# Side-chain swaps in a nanobody directed at a plasmid stabilization protein

The starting design was a 126-residue nanobody (VHH), which sat with its CDR3 loop along the first strand of its target, a plasmid stabilization system protein from Campylobacterales. All structures and binding changes described here came from a computational model of the interface, and none was measured. Residues are numbered sequentially along each chain, not by an antibody scheme.

Target sequence: MYKIILHKKVIKFINSRNPKDKQKIKEKFELLQNNPYPSNYNIDVKKMRNANGFRLRISDYRFLYDVVEDELIIYMENGDNRGDIY

Starting nanobody: QVQLVESGGGLVQAGGSLRLSCAVSGRISSSALVGWFRQAPGKEREFVATILWNVGTPLYADSVKGRFTISRDTAKNMVFLQMNSLKIEDTALYYCAVERGSPFPVYDDPKDYAYWGQGTQVTVSS

Predicted complex (target, then binder):
Amino acid sequence: MYKIILHKKVIKFINSRNPKDKQKIKEKFELLQNNPYPSNYNIDVKKMRNANGFRLRISDYRFLYDVVEDELIIYMENGDNRGDIY
Amino acid sequence: QVQLVESGGGLVQAGGSLRLSCAVSGRISSSALVGWFRQAPGKEREFVATILWNVGTPLYADSVKGRFTISRDTAKNMVFLQMNSLKIEDTALYYCAVERGSPFPVYDDPKDYAYWGQGTQVTVSS
């Protein structure tokens, strides 16, 4: 339903993950396309406190995205591993 | 099937402006990205800006944000790039391109674009 459009740095992050995690990320992105809001009980989504954007958590990974509702578009700008903060 | 022709390049002083045009022949999918890339001598092709064809939502490289504006005219099958506050480092051959149609398209990766124009040269002088 929603189209996910990725920044290059997001795909680079995903492609450096092992095959099991890549598959899990793909499955969670497919669930995100159905409903990108916190009301989706199949995924771990929160609205970010200081922006209009959202955060999808998958295992130790997080992905930051914006939603353009009128166009049914999800712009995914960032992904990282929580442990990499340090 | 889809052919693209860029125009509007030229020589301009730093701080100046140019407007690039891209005429697209053929059908563009309503959900496709149509964008601008550039290539300076000795460098790889670099993302500049892209736009969702049907709805007109733009995305920009950080290096051009606030200076460049992408737009499109669906009735005329055209895409434009308004370039303001030009810098010497903006000197490049500018290409327009249409999305390949990947399941999760990467908007700033040239590999996700299938159709390319021949380019129009932009040269910024001091």

In CDR3, F104 through D109 followed the target from K3 to I11, with P105 and Y107 forming backbone hydrogen bonds to target L6, while E99 made a salt bridge with target K3. CDR1 met target K3 and I5, and CDR2 lay against target I5, E71, I73 and Y75. Each variant was compared with the parent sequence, meaning the best design up to that point.

## F104->V

F104->V was predicted to be favorable for binding. The valine still touched target I4 and L6 but no longer reached F29. Meanwhile, the backbone of binder P103 gained hydrogen bonds to target I4 and Q33, and binder P105 met target I5. The smaller side chain probably let CDR3 settle closer to the strand. The swap was kept.

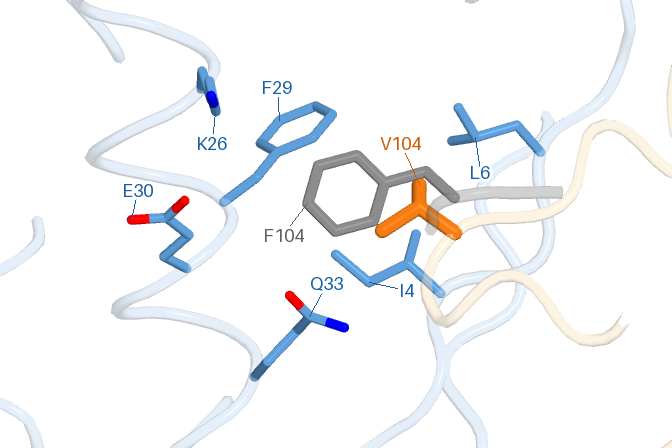
F104->V near target I4, L6, F29 and Q33, with the old side chain gray, the new one orange and target residues blue. Only one of the repeated predictions is pictured each time, with dashes for its possible hydrogen bonds; only those that persist from model to model count as bonds in the text.

## S31->K + V55->T

The S31->K + V55->T substitutions enhanced predicted affinity. In CDR1, lysine retained the backbone hydrogen bond to target K3 and added a bond to the backbone of target E71. In CDR2, threonine rested against E71 as valine had, while binder L52 lost contact with target I5 and Y75. Both new residues plausibly suited an acidic neighbor, though their contributions could not be separated. Both were carried forward.

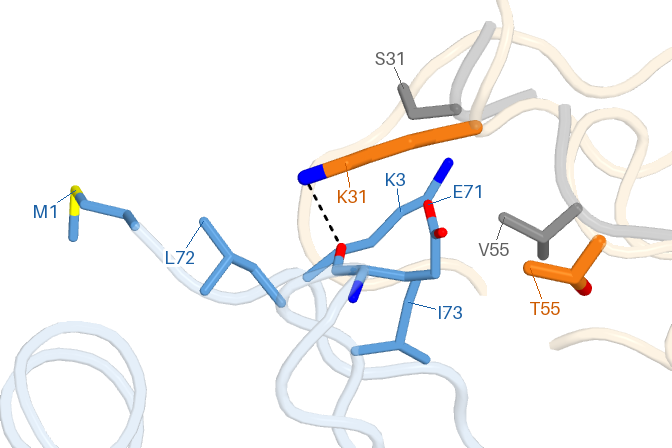
S31->K + V55->T beside target K3, E71 and I73.

## N54->R + D108->K

With N54->R + D108->K, modelled binding deteriorated sharply, and no reliable complex emerged. In the parent, N54 of CDR2 had hydrogen-bonded to target E71, and D108 of CDR3 had lain against target H7 and K8. A lysine beside K8 may have been repelled, but either long side chain could have been responsible. Neither was retained.

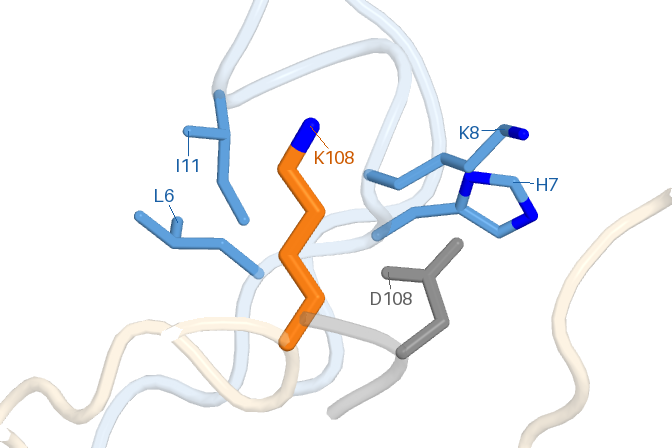
D108->K near target L6, H7, K8 and I11.

## E99->Y + P103->S

The E99->Y + P103->S variant looked like a far worse binder in the model, which could not place it with confidence. Tyrosine could not reproduce the salt bridge from E99 to target K3, whereas the bonds from P103 to target I4 and Q33 had used only its backbone. The lost charge was therefore the likelier cause, although this pair alone could not establish it. The parent stood.

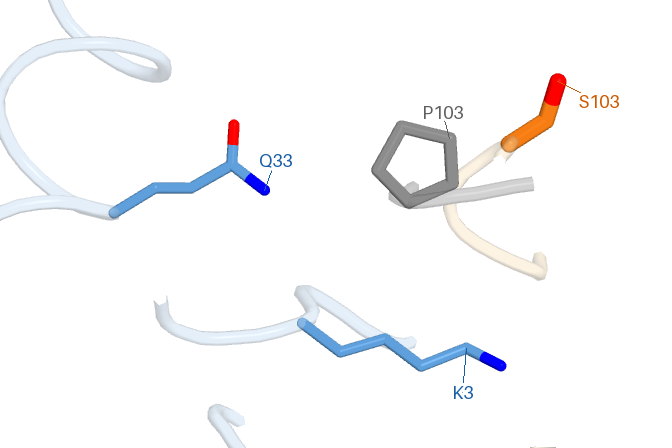
P103->S near target K3 and Q33, with the variant laid onto the parent's pose.

## K31->F + V104->N

K31->F + V104->N yielded a binder expected to grip the target much less firmly, with no dependable pose. Phenylalanine lacked the amine with which K31 could bond to the backbone of target E71, and asparagine put a polar amide where V104 had met the nonpolar target I4 and L6. Either mismatch might have sufficed, and both swaps were dropped.

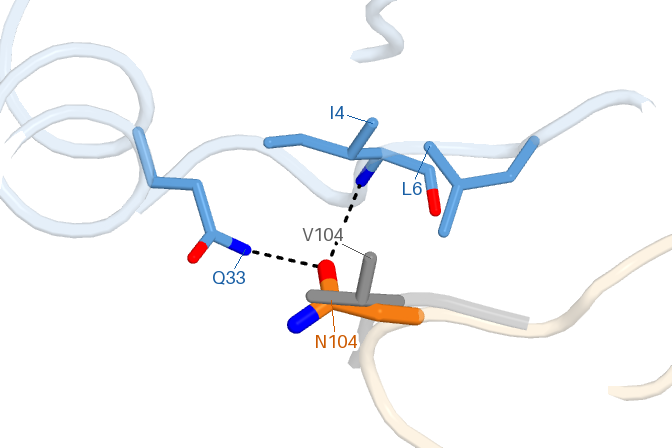
V104->N beside target I4, L6 and Q33.

## L52->Q + L59->D

The model estimated that L52->Q + L59->D greatly diminished binding, and it found no convincing arrangement of the two chains. These CDR2 leucines had covered target I73 and Y75, respectively. Burying polar or charged groups against that surface was probably costly, though the individual effects remained unknown. The leucines stayed.

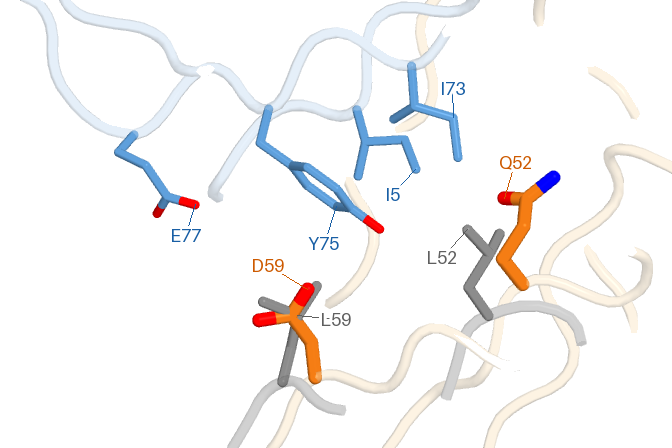
L52->Q + L59->D near target I5, I73, Y75 and E77.

## K31->L

K31->L was strongly unfavorable for predicted binding and was discarded. The backbone hydrogen bond to target K3 survived, and binder S102 gained one to the same residue, but the bond to target E71 disappeared. Since the original serine had also lacked that bond, part of the penalty may have come from placing a hydrophobic group among charged residues.

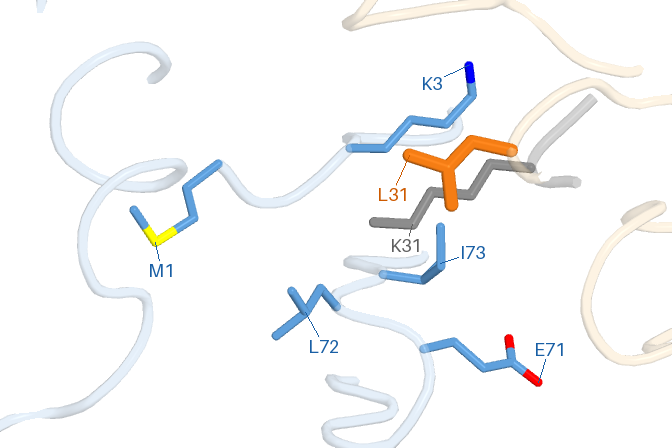
K31->L beside target M1, K3 and E71.

## P103->S

On its own, the P103->S substitution enhanced predicted affinity and entered the parent sequence. Serine made the same backbone hydrogen bonds to target I4 and Q33 as proline, so the contacts did not explain the gain; a less constrained loop was one possibility. The result also pointed to E99->Y as the damaging half of the earlier pair.

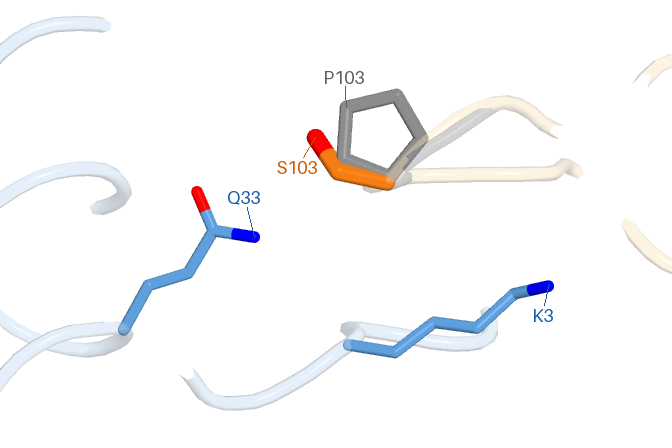
P103->S near target K3 and Q33.

## P105->L

With P105->L, computed binding improved over the parent. Leucine remained against target K3 and lost contact with I5, but its backbone now bonded to target I4 as well as L6. Unlike proline, leucine has a backbone NH to donate, which probably extended the pairing of CDR3 with the target strand. The swap was adopted.

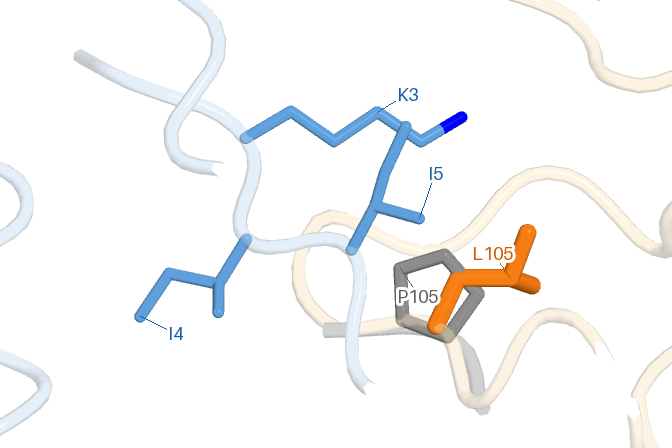
P105->L along target K3, I4 and I5.

## D108->T

The D108->T variant looked like a much worse binder in the prediction. Threonine still touched target H7 and K8 and bonded to the K8 backbone, but its own backbone bond to K8 was lost, as was the contact of binder D109 with K8. Binder K31 and L105 gained contacts with target E71 and I5, respectively. These shifts did not readily explain so large a drop, although a β-branched residue may have fitted the loop poorly. Aspartate remained.

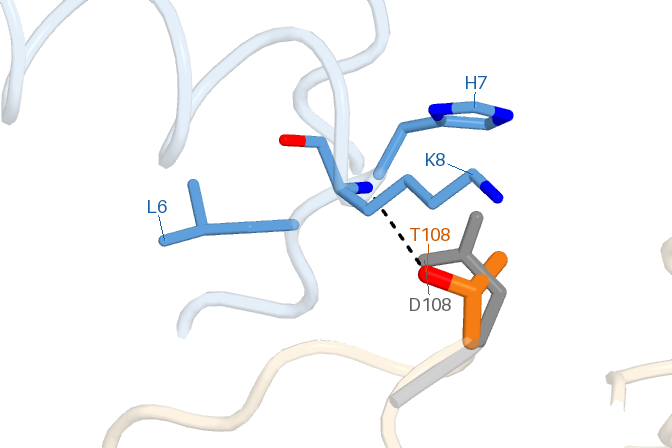
D108->T beside target L6, H7 and K8.

## L52->I + N54->F

L52->I + N54->F yielded a binder predicted to grip less firmly. Isoleucine preserved the contact with target I73, while phenylalanine lay against target E71 without the hydrogen bond asparagine had made. Binder Y107 also gained a hydrogen bond to target Y75 and lost some contact with E77. A nonpolar ring beside a carboxylate was a plausible cost, but neither swap was isolated, and neither was kept.

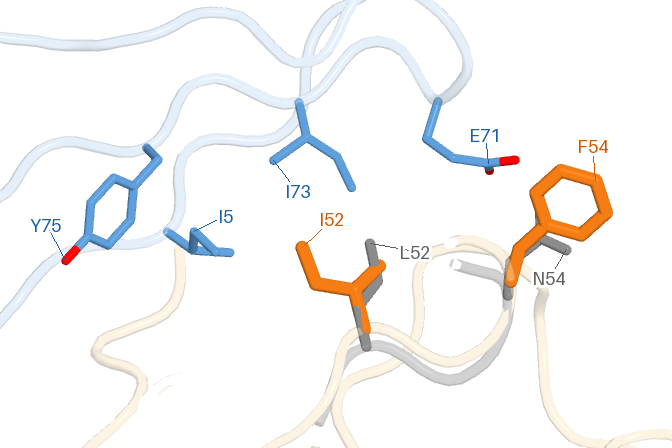
L52->I + N54->F near target E71, I73 and Y75.

## D108->Y

The model estimated that D108->Y severely diminished binding, leaving no trustworthy pose. Aspartate had fitted against target H7 and K8 and bonded to the K8 backbone, and an aromatic ring was probably too bulky to do likewise. The parent was unchanged.

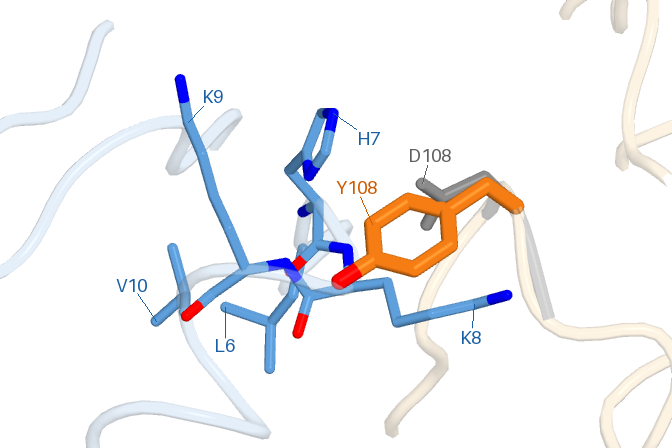
D108->Y near target H7, K8 and K9, with the variant laid onto the parent's pose.

## Y107->F

Y107->F was computed to be unfavorable for binding. The ring still lay over target I5, L6 and H7, and the backbone still paired with L6, but both the hydrogen bond and the contact with target E77 vanished. Because only the hydroxyl had been removed, its bond to E77 most likely accounted for the difference. Tyrosine was retained.

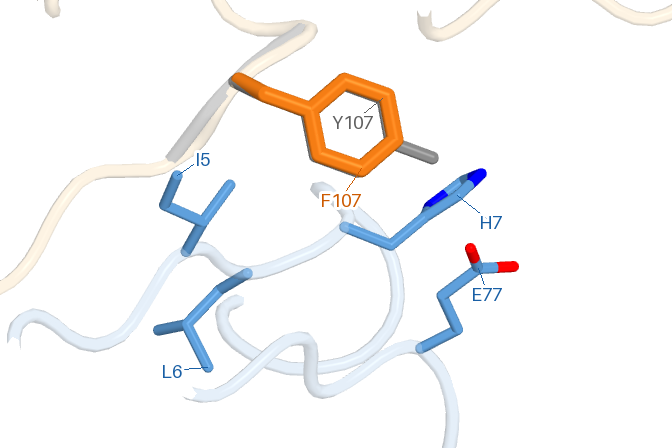
Y107->F beside target I5, L6, H7 and E77.

## D108->N

The D108->N substitution enhanced predicted affinity and was carried forward. Asparagine stayed against target H7 and K8, kept the bond to the K8 backbone and formed a hydrogen bond to H7 that the parent lacked. Binder N54 lost contact with target E71. As with threonine, the residue's own backbone bond to K8 and the D109 contact were lost, so those losses were unlikely to explain the threonine result. This position appeared to need the shape shared by aspartate and asparagine more than a negative charge.

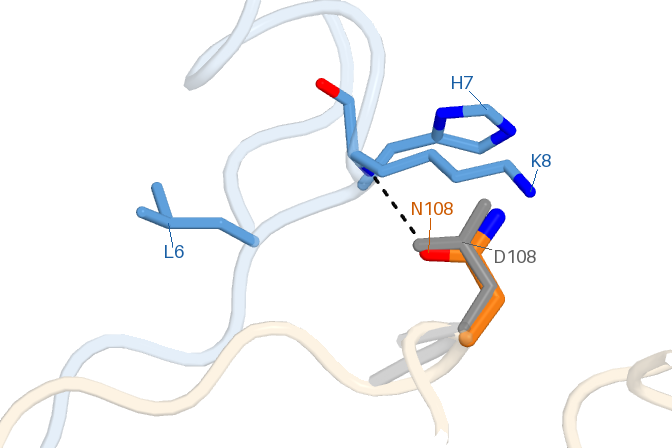
D108->N beside target L6, H7 and K8.

## N54->S + V106->S

With N54->S + V106->S, modelled binding held roughly steady. S54 bonded to target E71, where N54 no longer made a consistent contact, and binder D109 returned to target K8. However, S106 touched only K8, giving up valine's contacts with target L6 and I11, while binder V104 and L52 drew away from target L6 and E71, respectively. Polar gains may have offset nonpolar losses. The parent was kept.

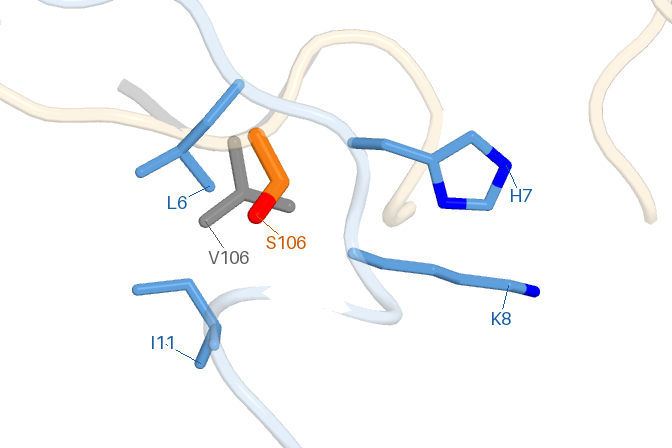
V106->S near target L6, K8 and I11.

## K31->I

The K31->I variant looked like a worse binder in the model and was set aside. Isoleucine made no lasting contact, losing the bonds to target K3 and E71, and binder Y107 lost some contact with target E77. New backbone bonds from binder N54 and T55 to E71 evidently did not compensate. As with leucine, a hydrophobic residue seemed ill suited to this site.

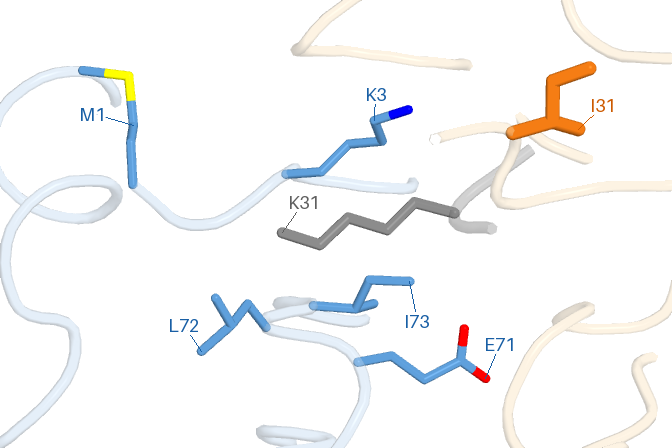
K31->I beside target M1, K3 and E71.

## The resulting design and the target's preferences

The best design combined S31->K + V55->T + P103->S + F104->V + P105->L + D108->N. It was predicted to bind far better than the starting nanobody, with a confidently modelled interface.

Final nanobody: QVQLVESGGGLVQAGGSLRLSCAVSGRISSKALVGWFRQAPGKEREFVATILWNTGTPLYADSVKGRFTISRDTAKNMVFLQMNSLKIEDTALYYCAVERGSSVLVYNDPKDYAYWGQGTQVTVSS

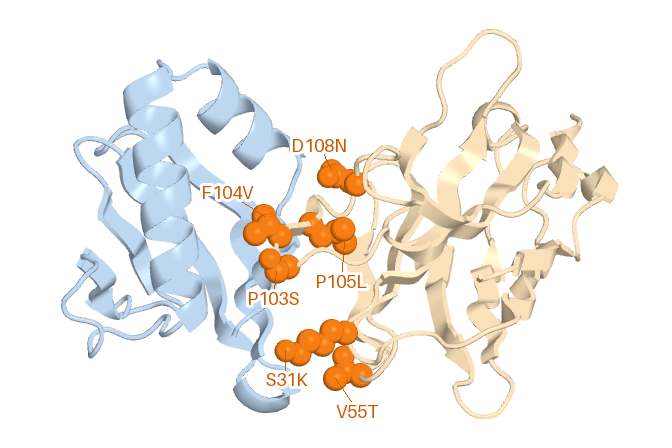
The whole final complex, with the target pale blue, the binder pale orange and side chains that differ from the start as orange spheres.

The predictions favored a CDR3 whose backbone paired with target I4 and L6, with serine and leucine in place of proline at binder positions 103 and 105 and a compact hydrophobic residue at 104. Around this core, they favored lysine at 31 near target E71, glutamate at 99 opposite target K3, tyrosine at 107 reaching target E77, and asparagine at 108 against target H7 and K8. Leucines at 52 and 59 suited target I73 and Y75, though that evidence came only from paired swaps, and positions 54 and 106 tolerated serine when changed together. The changes to avoid, by these predictions, were hydrophobic residues at 31, β-branched or bulky residues at 108, removal of the Y107 hydroxyl and, less certainly, loss of the charge at 99 or polar groups at 52, 59 and 104.